Student: The target is a bacterial phage tail collar domain-containing protein, with the sequence MEAYIGTIQLFAGNYAPKDWAFCDGKLLNIRGNEAIFSIIGTQYGGDGHTTFALPNLPNVGDTRYIFCMVGIYPPRE

The starting antibody Fv is VH: QVQLVQSGAEVKKPGASVKVSCKASGYTFTFNFFNWVRQAPGQGLEWIGVILPVRDITWLDQKFKDRVTITVDKSTSTAYMELSSLRSEDTAVYYCARGPGDTWDPVYWGQGTLVTVSS VL: EIVLTQSPATLSLSPGERATLSCRASESLDSNGEIFFNWFQQKPGQPPKLLIHAASNLESGVPSRFSGSGSGTDFTLTISSLEPEDFAVYFCQQYLTITDTFGGGTKVEIK

Here is the predicted structure of the unmutated complex.
Amino acid sequence: MEAYIGTIQLFAGNYAPKDWAFCDGKLLNIRGNEAIFSIIGTQYGGDGHTTFALPNLPNVGDTRYIFCMVGIYPPRE
Amino acid sequence: QVQLVQSGAEVKKPGASVKVSCKASGYTFTFNFFNWVRQAPGQGLEWIGVILPVRDITWLDQKFKDRVTITVDKSTSTAYMELSSLRSEDTAVYYCARGPGDTWDPVYWGQGTLVTVSS
Amino acid sequence: EIVLTQSPATLSLSPGERATLSCRASESLDSNGEIFFNWFQQKPGQPPKLLIHAASNLESGVPSRFSGSGSGTDFTLTISSLEPEDFAVYFCQQYLTITDTFGGGTKVEIK
């Protein structure tokens, strides 16, 4: 099953699945991540010239939020 | 295949404005960055600005900030660059270029639009 | 702002000779294991043509006599044996930042 880029889910494992990243506020280069940047911009941080940030979401007990890095580009309509 | 087709050459007088179009086909327009670059005769490449169509966000070189407007019409997959208060030194070939999309996509350029500013 | 300085401005050579072109960036162009640097070739009346991406990766259809090397701030384009069609202007480009920057160009001309 393929998810939309930018989908956030709770995950019980201790490492992120392939094509997903933990929502730990990591800075990403805009170049090479244009699709993600087009969805979330700099609303979670970054300078908007070189970088932007993933959401920084606190753990829920022993579970952690994961962010879909690779998937379906969400349709607008 | 990705294609960028620009509007035709323009001759303008000092003080006028010019609006150059760049129609994209063969790729999803909404999330790729579209750059505008110019080249005066016998000179190097000069970056003007870029738009991210899906968020309608524009970044401009400081020296063009007060004179350049970059817009997009998503329904026609067309980007526009308007340069106002034209001077003779604005005579150049104006290019649109798609930046790298996903990792390692080729950079694609329009054919160029010659804008001549003369009295 | 990142500044790219190309040298030499002009390189006068004969067919069959080796050409070495340099581009220096004011800041490192390496980030997260990637290099955000391209080489372009431009002939009169034509748009620039991408030659090498990510410092060293030859674009499809580019002859093997072209090669790129370097990382960080220092980059080199080499043409091992010049052909008549290689006499052109060569530009470097950084794309680490959203605002692209180009070098001033190196003109490779026939001696």

All the structures and binding effects we discuss are computed predictions, and none is a measurement.

Is the predicted effect of H:W104M with L:Y95E on affinity positive, negative, or null?

Tutor: Positive. The starting design has no reliable pose, while this mutant settles on the target with L:E95 making a backbone hydrogen bond to target R31. H:M104 has no consistent contact, and neither mutation can be credited alone. Both are carried forward as the parent sequence. H: and L: mark the heavy and light chains, each numbered sequentially; unprefixed residues are the target's.

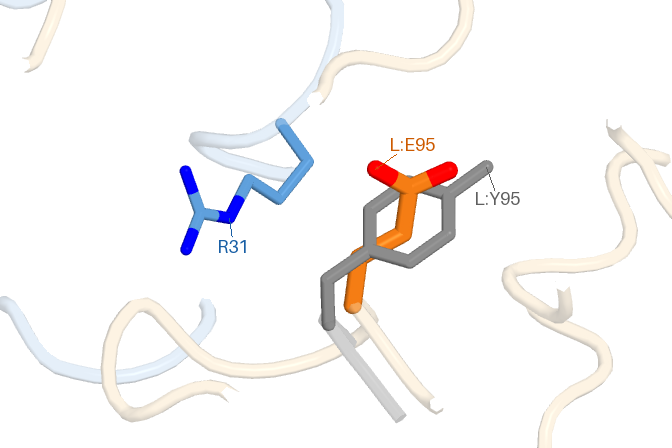
L:Y95E beside target R31, with the old side chain in gray, the new one in orange and target residues in blue. Only one of the repeated predictions is pictured each time, with dashes for its possible hydrogen bonds; the text goes by what most predictions agree on, which may be fewer bonds.

Student: After H:V54M, H:P100Q and L:I98Q, is the binder expected to attach better?

Tutor: No, far less well, and no credible pose remains. In the parent, H:V54 rests against S38 and R76, H:P100 makes a backbone hydrogen bond to R31, and L:I98 lies against I30 and H49, pairing backbones with H49. Polar glutamine may suit that last spot poorly, but any of the mutations could be responsible.

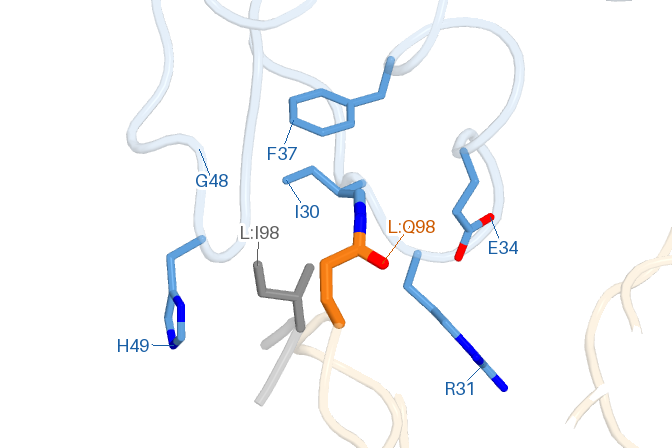
L:I98Q with target I30, R31, F37 and H49.

Student: Classify predicted binding after L:N32L and L:I35T as increased, decreased, or unchanged.

Tutor: Increased. In CDR-L1, L:N32 only grazes N29, whereas L:L32 nestles against L27, L28 and N29. Position L:35 makes no lasting contact either way. Elsewhere, H:R55 gains a hydrogen bond to the S38 backbone, and L:S31 a backbone hydrogen bond to N29. Leucine meeting a hydrophobic patch is a plausible cause, though it is not isolated. Both mutations join the parent.

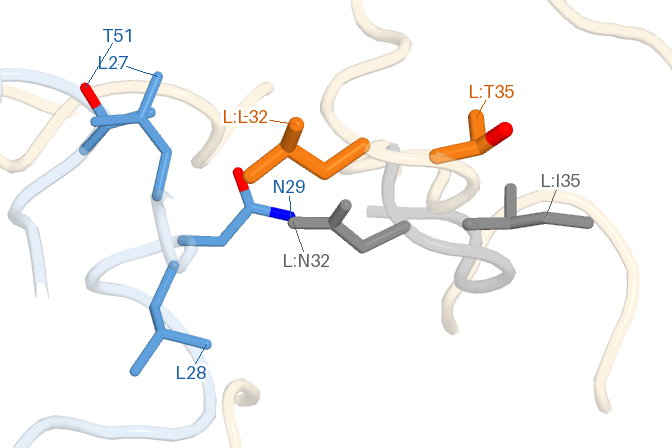
L:N32L and L:I35T with target L27, L28, N29 and T51.

Student: What is the computed effect of H:R55A, L:L96Y and L:D100T on affinity?

Tutor: About null, so the parent stays. H:A55 trades arginine's hydrogen bond to S38 for contact with Y73, L:T100 loses the salt bridge to R31, and L:Y96 touches T50 as leucine does. The L:I98 backbone bond to H49 also goes. Removing a positive charge near R76 and gaining contact between H:F31 and I5 may offset the losses.

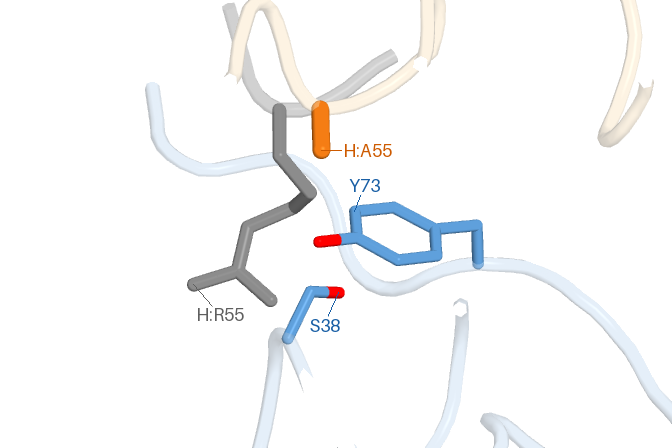
H:R55A with target S38 and Y73, the old binder overlaid on the new pose.

Student: Does the binder attach better in the predictions with H:R55Q and L:E34H?

Tutor: No, less well. H:Q55 sits against Y73 and R76 without the hydrogen bond to S38. L:E34 brushes N29 and R31, while histidine brushes only N29. Losing the bond, or the negative charge near R31, could account for it.

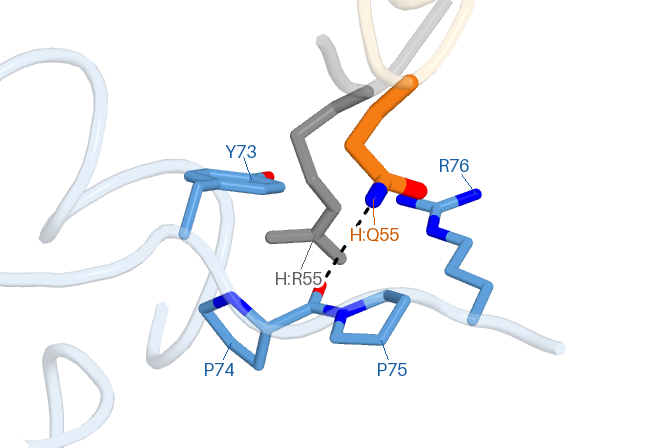
H:R55Q with target Y73, P74, P75 and R76, the old binder overlaid on the new pose.

Student: Is modelled binding increased, decreased, or unchanged by H:R55Y alone?

Tutor: Decreased. The tyrosine lies against A35 and Y73 instead of bonding to S38, and the pose shifts. H:L52 leaves S38, and L:I98 loses its backbone bond to H49. This CDR-H2 position apparently influences how the whole Fv sits.

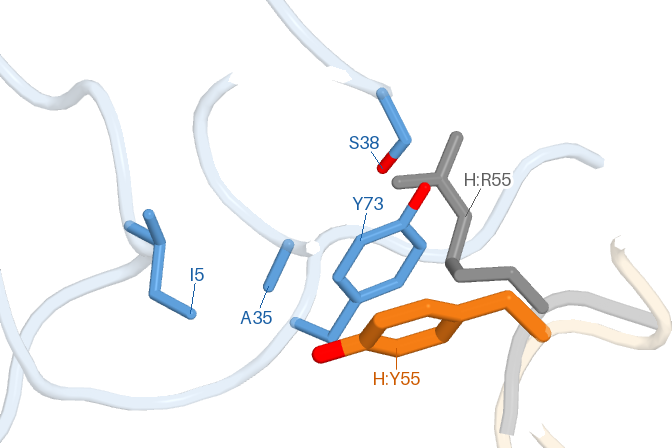
H:R55Y with target I5, A35, S38 and Y73, the old binder overlaid on the new pose.

Student: Are L:F36N and L:I98N together positive, negative, or null for predicted affinity?

Tutor: Strongly negative, with no dependable pose left. In the parent, L:F36 covers N29 and R31, while L:I98 fits against I30 and F37 and makes backbone bonds to R31 and H49. Small, polar asparagines probably cannot replace that nonpolar surface, though their shares of the loss are unknown.

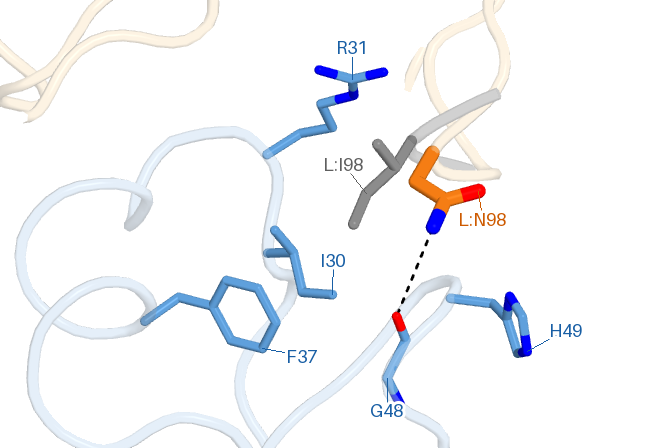
L:I98N with target I30, R31, F37 and H49.

Student: Should we expect better attachment after H:F33L and L:F36P?

Tutor: No, poorer. H:F33 presses against E34, but leucine only skims E34 and R31. L:P36 hardly reaches R31 and leaves N29, and L:I98 loses I30. These mutations are nonpolar, which suggests that the size and shape of one or both rings matter.

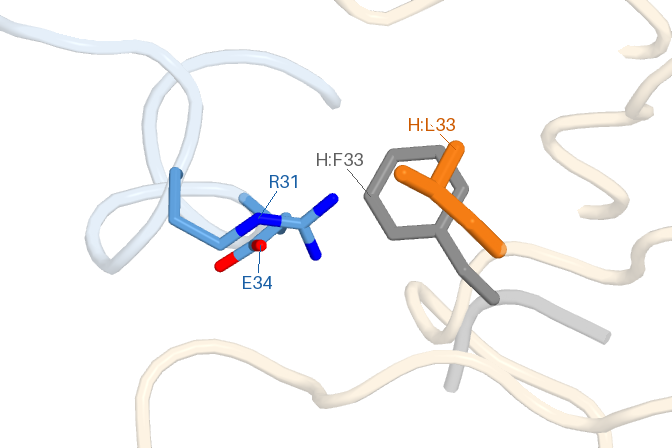
H:F33L with target R31 and E34.

Student: How would you classify the predicted effect of H:I57K on binding?

Tutor: Increased, and it joins the parent. Neither isoleucine nor lysine holds a contact with the target, so direct contacts do not explain this. Nearby H:V54 gains a backbone hydrogen bond to R76, hinting at an indirect effect on CDR-H2.

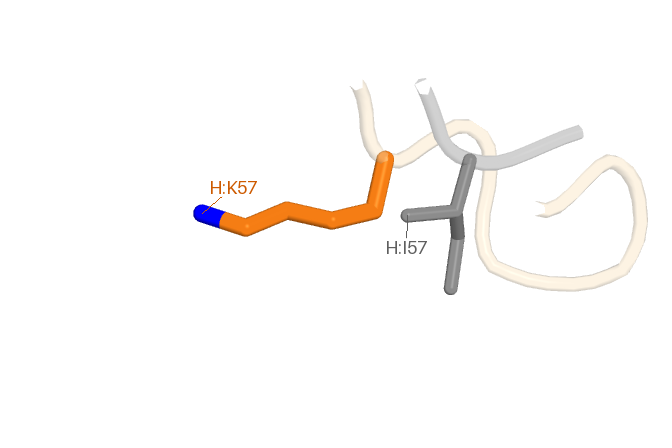
H:I57K, with no target residue near enough to draw.

Student: In this parent, is H:R55Y positive, negative, or null for computed affinity?

Tutor: Negative. H:R55 now donates hydrogen bonds to the backbone of S38 and I39. Tyrosine leans on both residues and on R76 without those bonds, and H:F33 loses contact with F37. Arginine's long, flexible reach may suit the exposed carbonyls at the end of this helix.

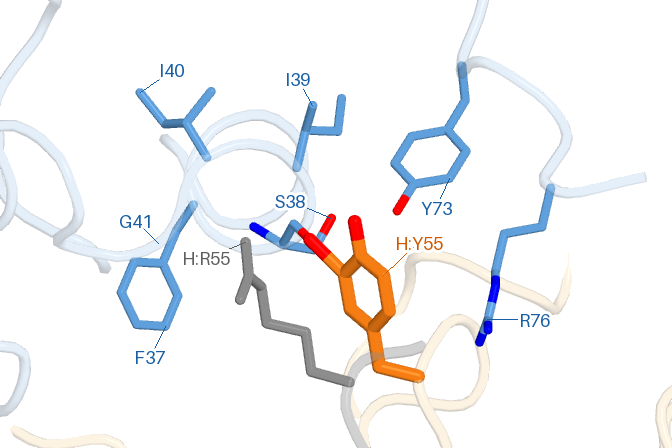
H:R55Y with target F37, S38, I39 and R76.

Student: Is the binder predicted to attach better when H:R55Y is paired with L:E95Y?

Tutor: No, far less well. H:Y55 makes no stable contact, and H:V54 loses its bond to R76. L:Y95 keeps glutamate's packing and backbone bond with R31. The visible damage is in CDR-H2, and the contacts do not show why adding L:E95Y deepens it.

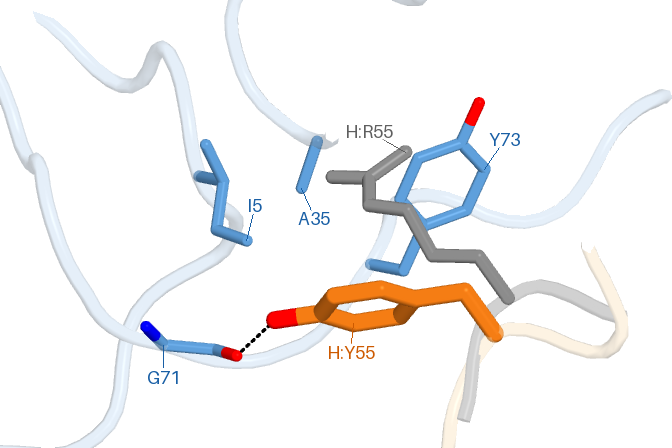
H:R55Y with target I5, A35, G71 and Y73, the old binder overlaid on the new pose.

Student: Classify the modelled effect of H:F31Y with H:R55Y on binding.

Tutor: Decreased. H:Y31 lies against A35 and Y73, just as phenylalanine does. This time H:Y55 does hydrogen bond to the backbone of S38 and I39, so those bonds alone cannot explain the preference for arginine. Its charge or flexibility may also count.

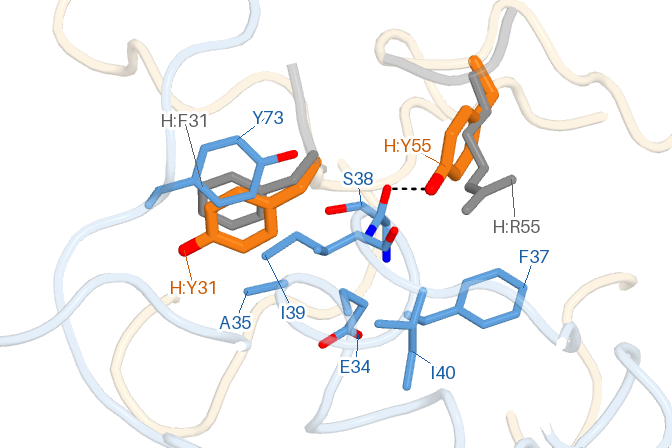
H:R55Y and H:F31Y with target A35, S38, I39 and Y73.

Student: What is the expected effect of H:F31Y, H:V54I and H:R55Y on affinity?

Tutor: Negative. H:Y31 keeps A35 and Y73, but H:I54 touches Y73 in place of valine's packing and backbone bond with R76. H:Y55 rests on S38 without hydrogen bonds. Since H:R55Y is unfavorable alone, this says little about H:V54I.

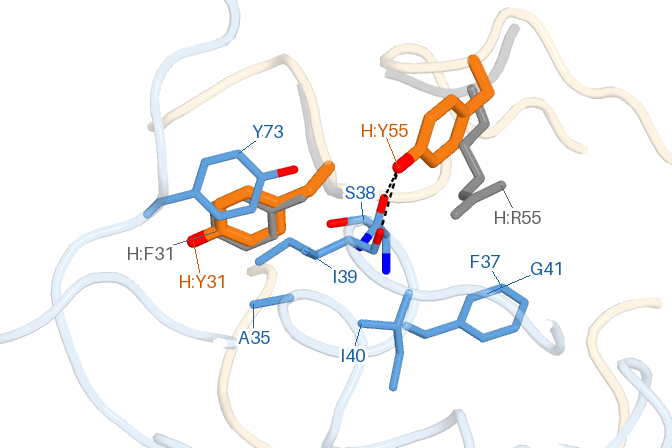
H:R55Y and H:F31Y with target A35, S38, I39 and Y73.

Student: With H:D102N, L:E95Y and L:I98L, is attachment predicted to improve?

Tutor: No, it is about as before, and the parent stays. H:N102, like aspartate, only grazes the area around G32 and E34, and L:Y95 preserves the contacts with R31. L:L98 keeps I30 and the backbone bond to H49, but no longer packs against F37 or H49. Leucine seems tolerable here, although small gains and losses could cancel.

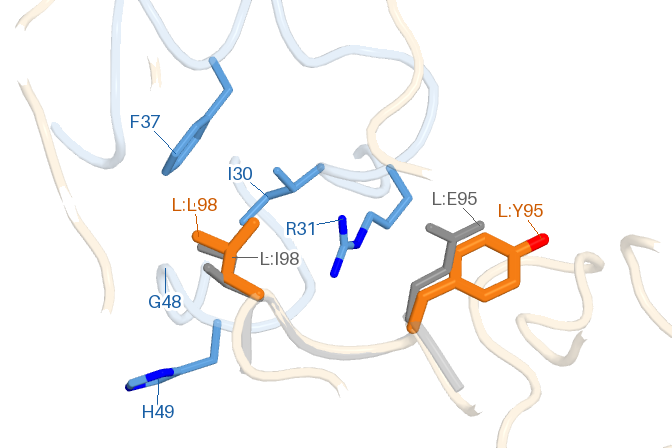
L:I98L and L:E95Y with target I30, R31, F37 and H49.

Student: Is computed binding increased, decreased, or unchanged with H:F31W and L:I98V?

Tutor: Essentially unchanged, so neither is kept. H:W31 adds E34 to the contacts with A35 and Y73. The smaller L:V98 retains I30 and the H49 backbone bond but gives up packing with F37 and H49. Both keep the chemical character of their positions, which may be why they are tolerated.

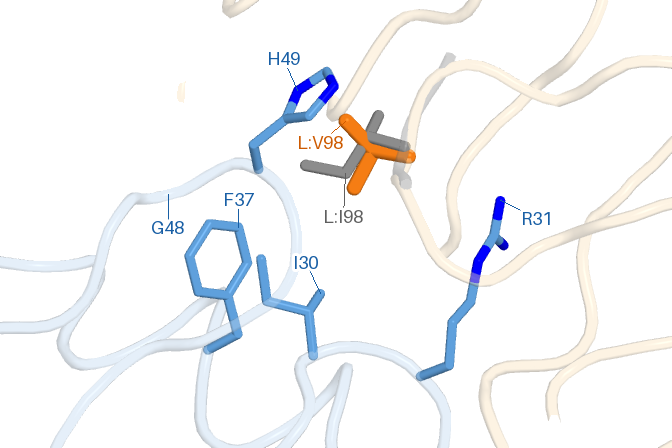
L:I98V with target I30, R31, F37 and H49.

Student: Is the predicted effect of H:F31Y, H:D102N and L:E95Y positive, negative, or null?

Tutor: Positive, and all three enter the parent. H:Y31 reaches E34 as well as A35 and Y73, H:N102 settles against G32, and L:Y95, the starting residue, maintains the contacts with R31. Removing a negative charge near E34 may help, although H:D105 now comes close to it. The earlier mutant with H:D102N and L:E95Y is neutral, so H:F31Y, keeping L:I98, or both may make the difference.

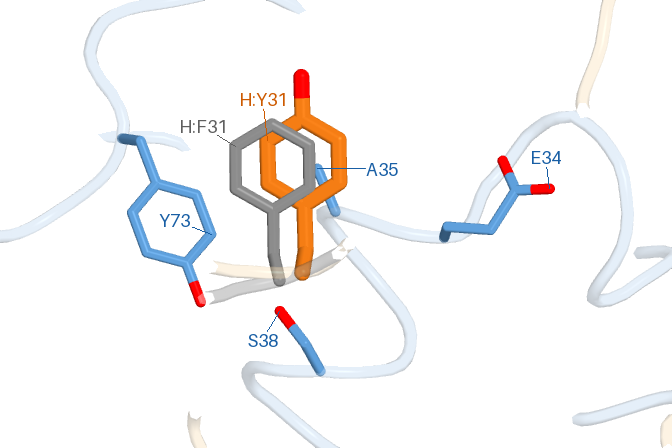
H:F31Y with target E34, A35, S38 and Y73.

Student: Does the modelled binder attach better after L:F36L, L:F37L and L:I98L?

Tutor: No, less well. L:L36 only brushes N29 and leaves R31, while position L:37 has no regular contact either way. L:L98 keeps the H49 backbone bond, but its packing moves from I30, F37 and H49 to R31. L:Y95 and L:L98 both lack the parent's bonds to R31, and a new backbone bond from L:L96 to T50 evidently does not compensate. Losing the L:F36 ring is a plausible cause, but it is never changed alone.

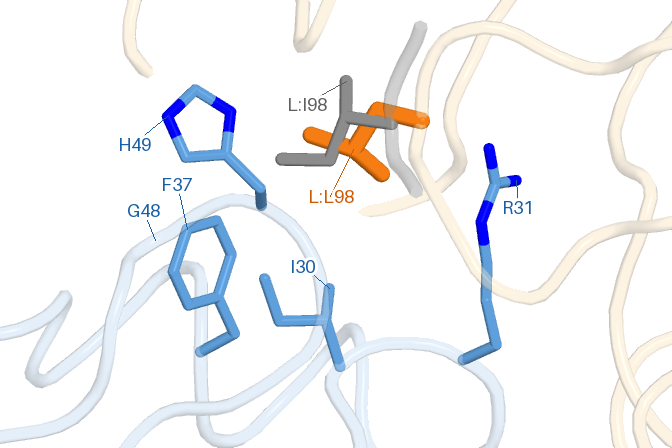
L:I98L with target I30, R31, F37 and H49.

Student: Classify the predicted effect of H:Y31S on binding.

Tutor: Sharply decreased. Tyrosine spans E34, A35 and Y73, whereas serine touches only Y73. H:V54 shifts from R76 to Y73, H:N102 leaves G32, and L:I98 loses its packing with H49. Serine also has a hydroxyl, so the large ring is probably what matters in this CDR-H1 position.

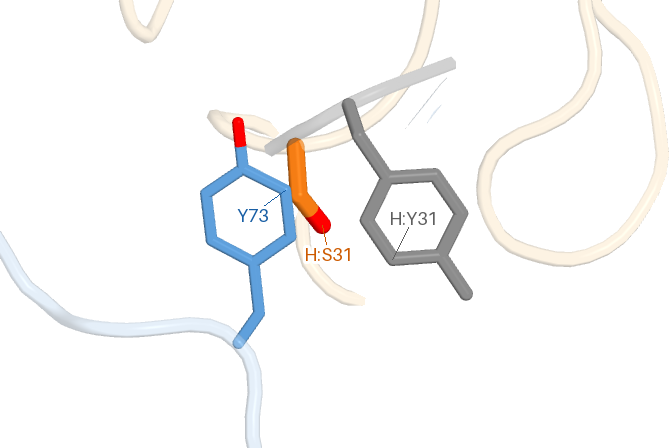
H:Y31S with target Y73, the old binder overlaid on the new pose.

Student: Which design is best overall?

Tutor: The current parent, which differs from the start by H:F31Y, H:I57K, H:D102N, H:W104M, L:N32L and L:I35T. It is predicted to bind far better than the start, with moderate confidence in its interface. Its sequence is VH: QVQLVQSGAEVKKPGASVKVSCKASGYTFTYNFFNWVRQAPGQGLEWIGVILPVRDKTWLDQKFKDRVTITVDKSTSTAYMELSSLRSEDTAVYYCARGPGNTMDPVYWGQGTLVTVSS VL: EIVLTQSPATLSLSPGERATLSCRASESLDSLGETFFNWFQQKPGQPPKLLIHAASNLESGVPSRFSGSGSGTDFTLTISSLEPEDFAVYFCQQYLTITDTFGGGTKVEIK

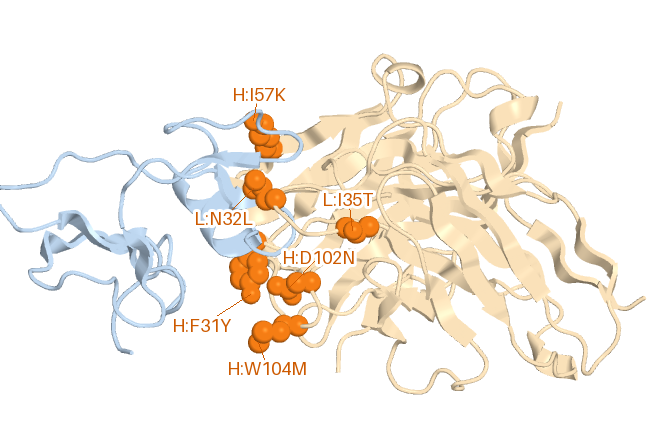
The final complex, with the target in pale blue, the binder in pale orange and side chains that differ from the start as orange spheres.

Student: What does this target want from a binder?

Tutor: On the heavy chain, the predictions favor a large aromatic at H:31 over E34, A35 and Y73, and arginine at H:55 facing the backbone of S38 and I39. Single mutations support both, and also favor lysine over isoleucine at H:57, outside the contact surface. H:F33 and H:L52 supply nonpolar contact around F37, and H:V54 meets R76.

On the light chain, where the evidence comes from combined mutations, they favor leucine at L:32 against L27 and L28, phenylalanine at L:36 over N29 and R31, and a branched hydrophobic residue at L:98, preferably isoleucine, against I30, F37 and H49. CDR-L3 holds R31 through backbone hydrogen bonds, with either tyrosine or glutamate at L:95, and through a salt bridge from L:D100 that may be dispensable.

The predictions argue against serine at H:31 and tyrosine at H:55 and, less directly, against polar residues at L:98 or removing the rings at H:33 and L:36.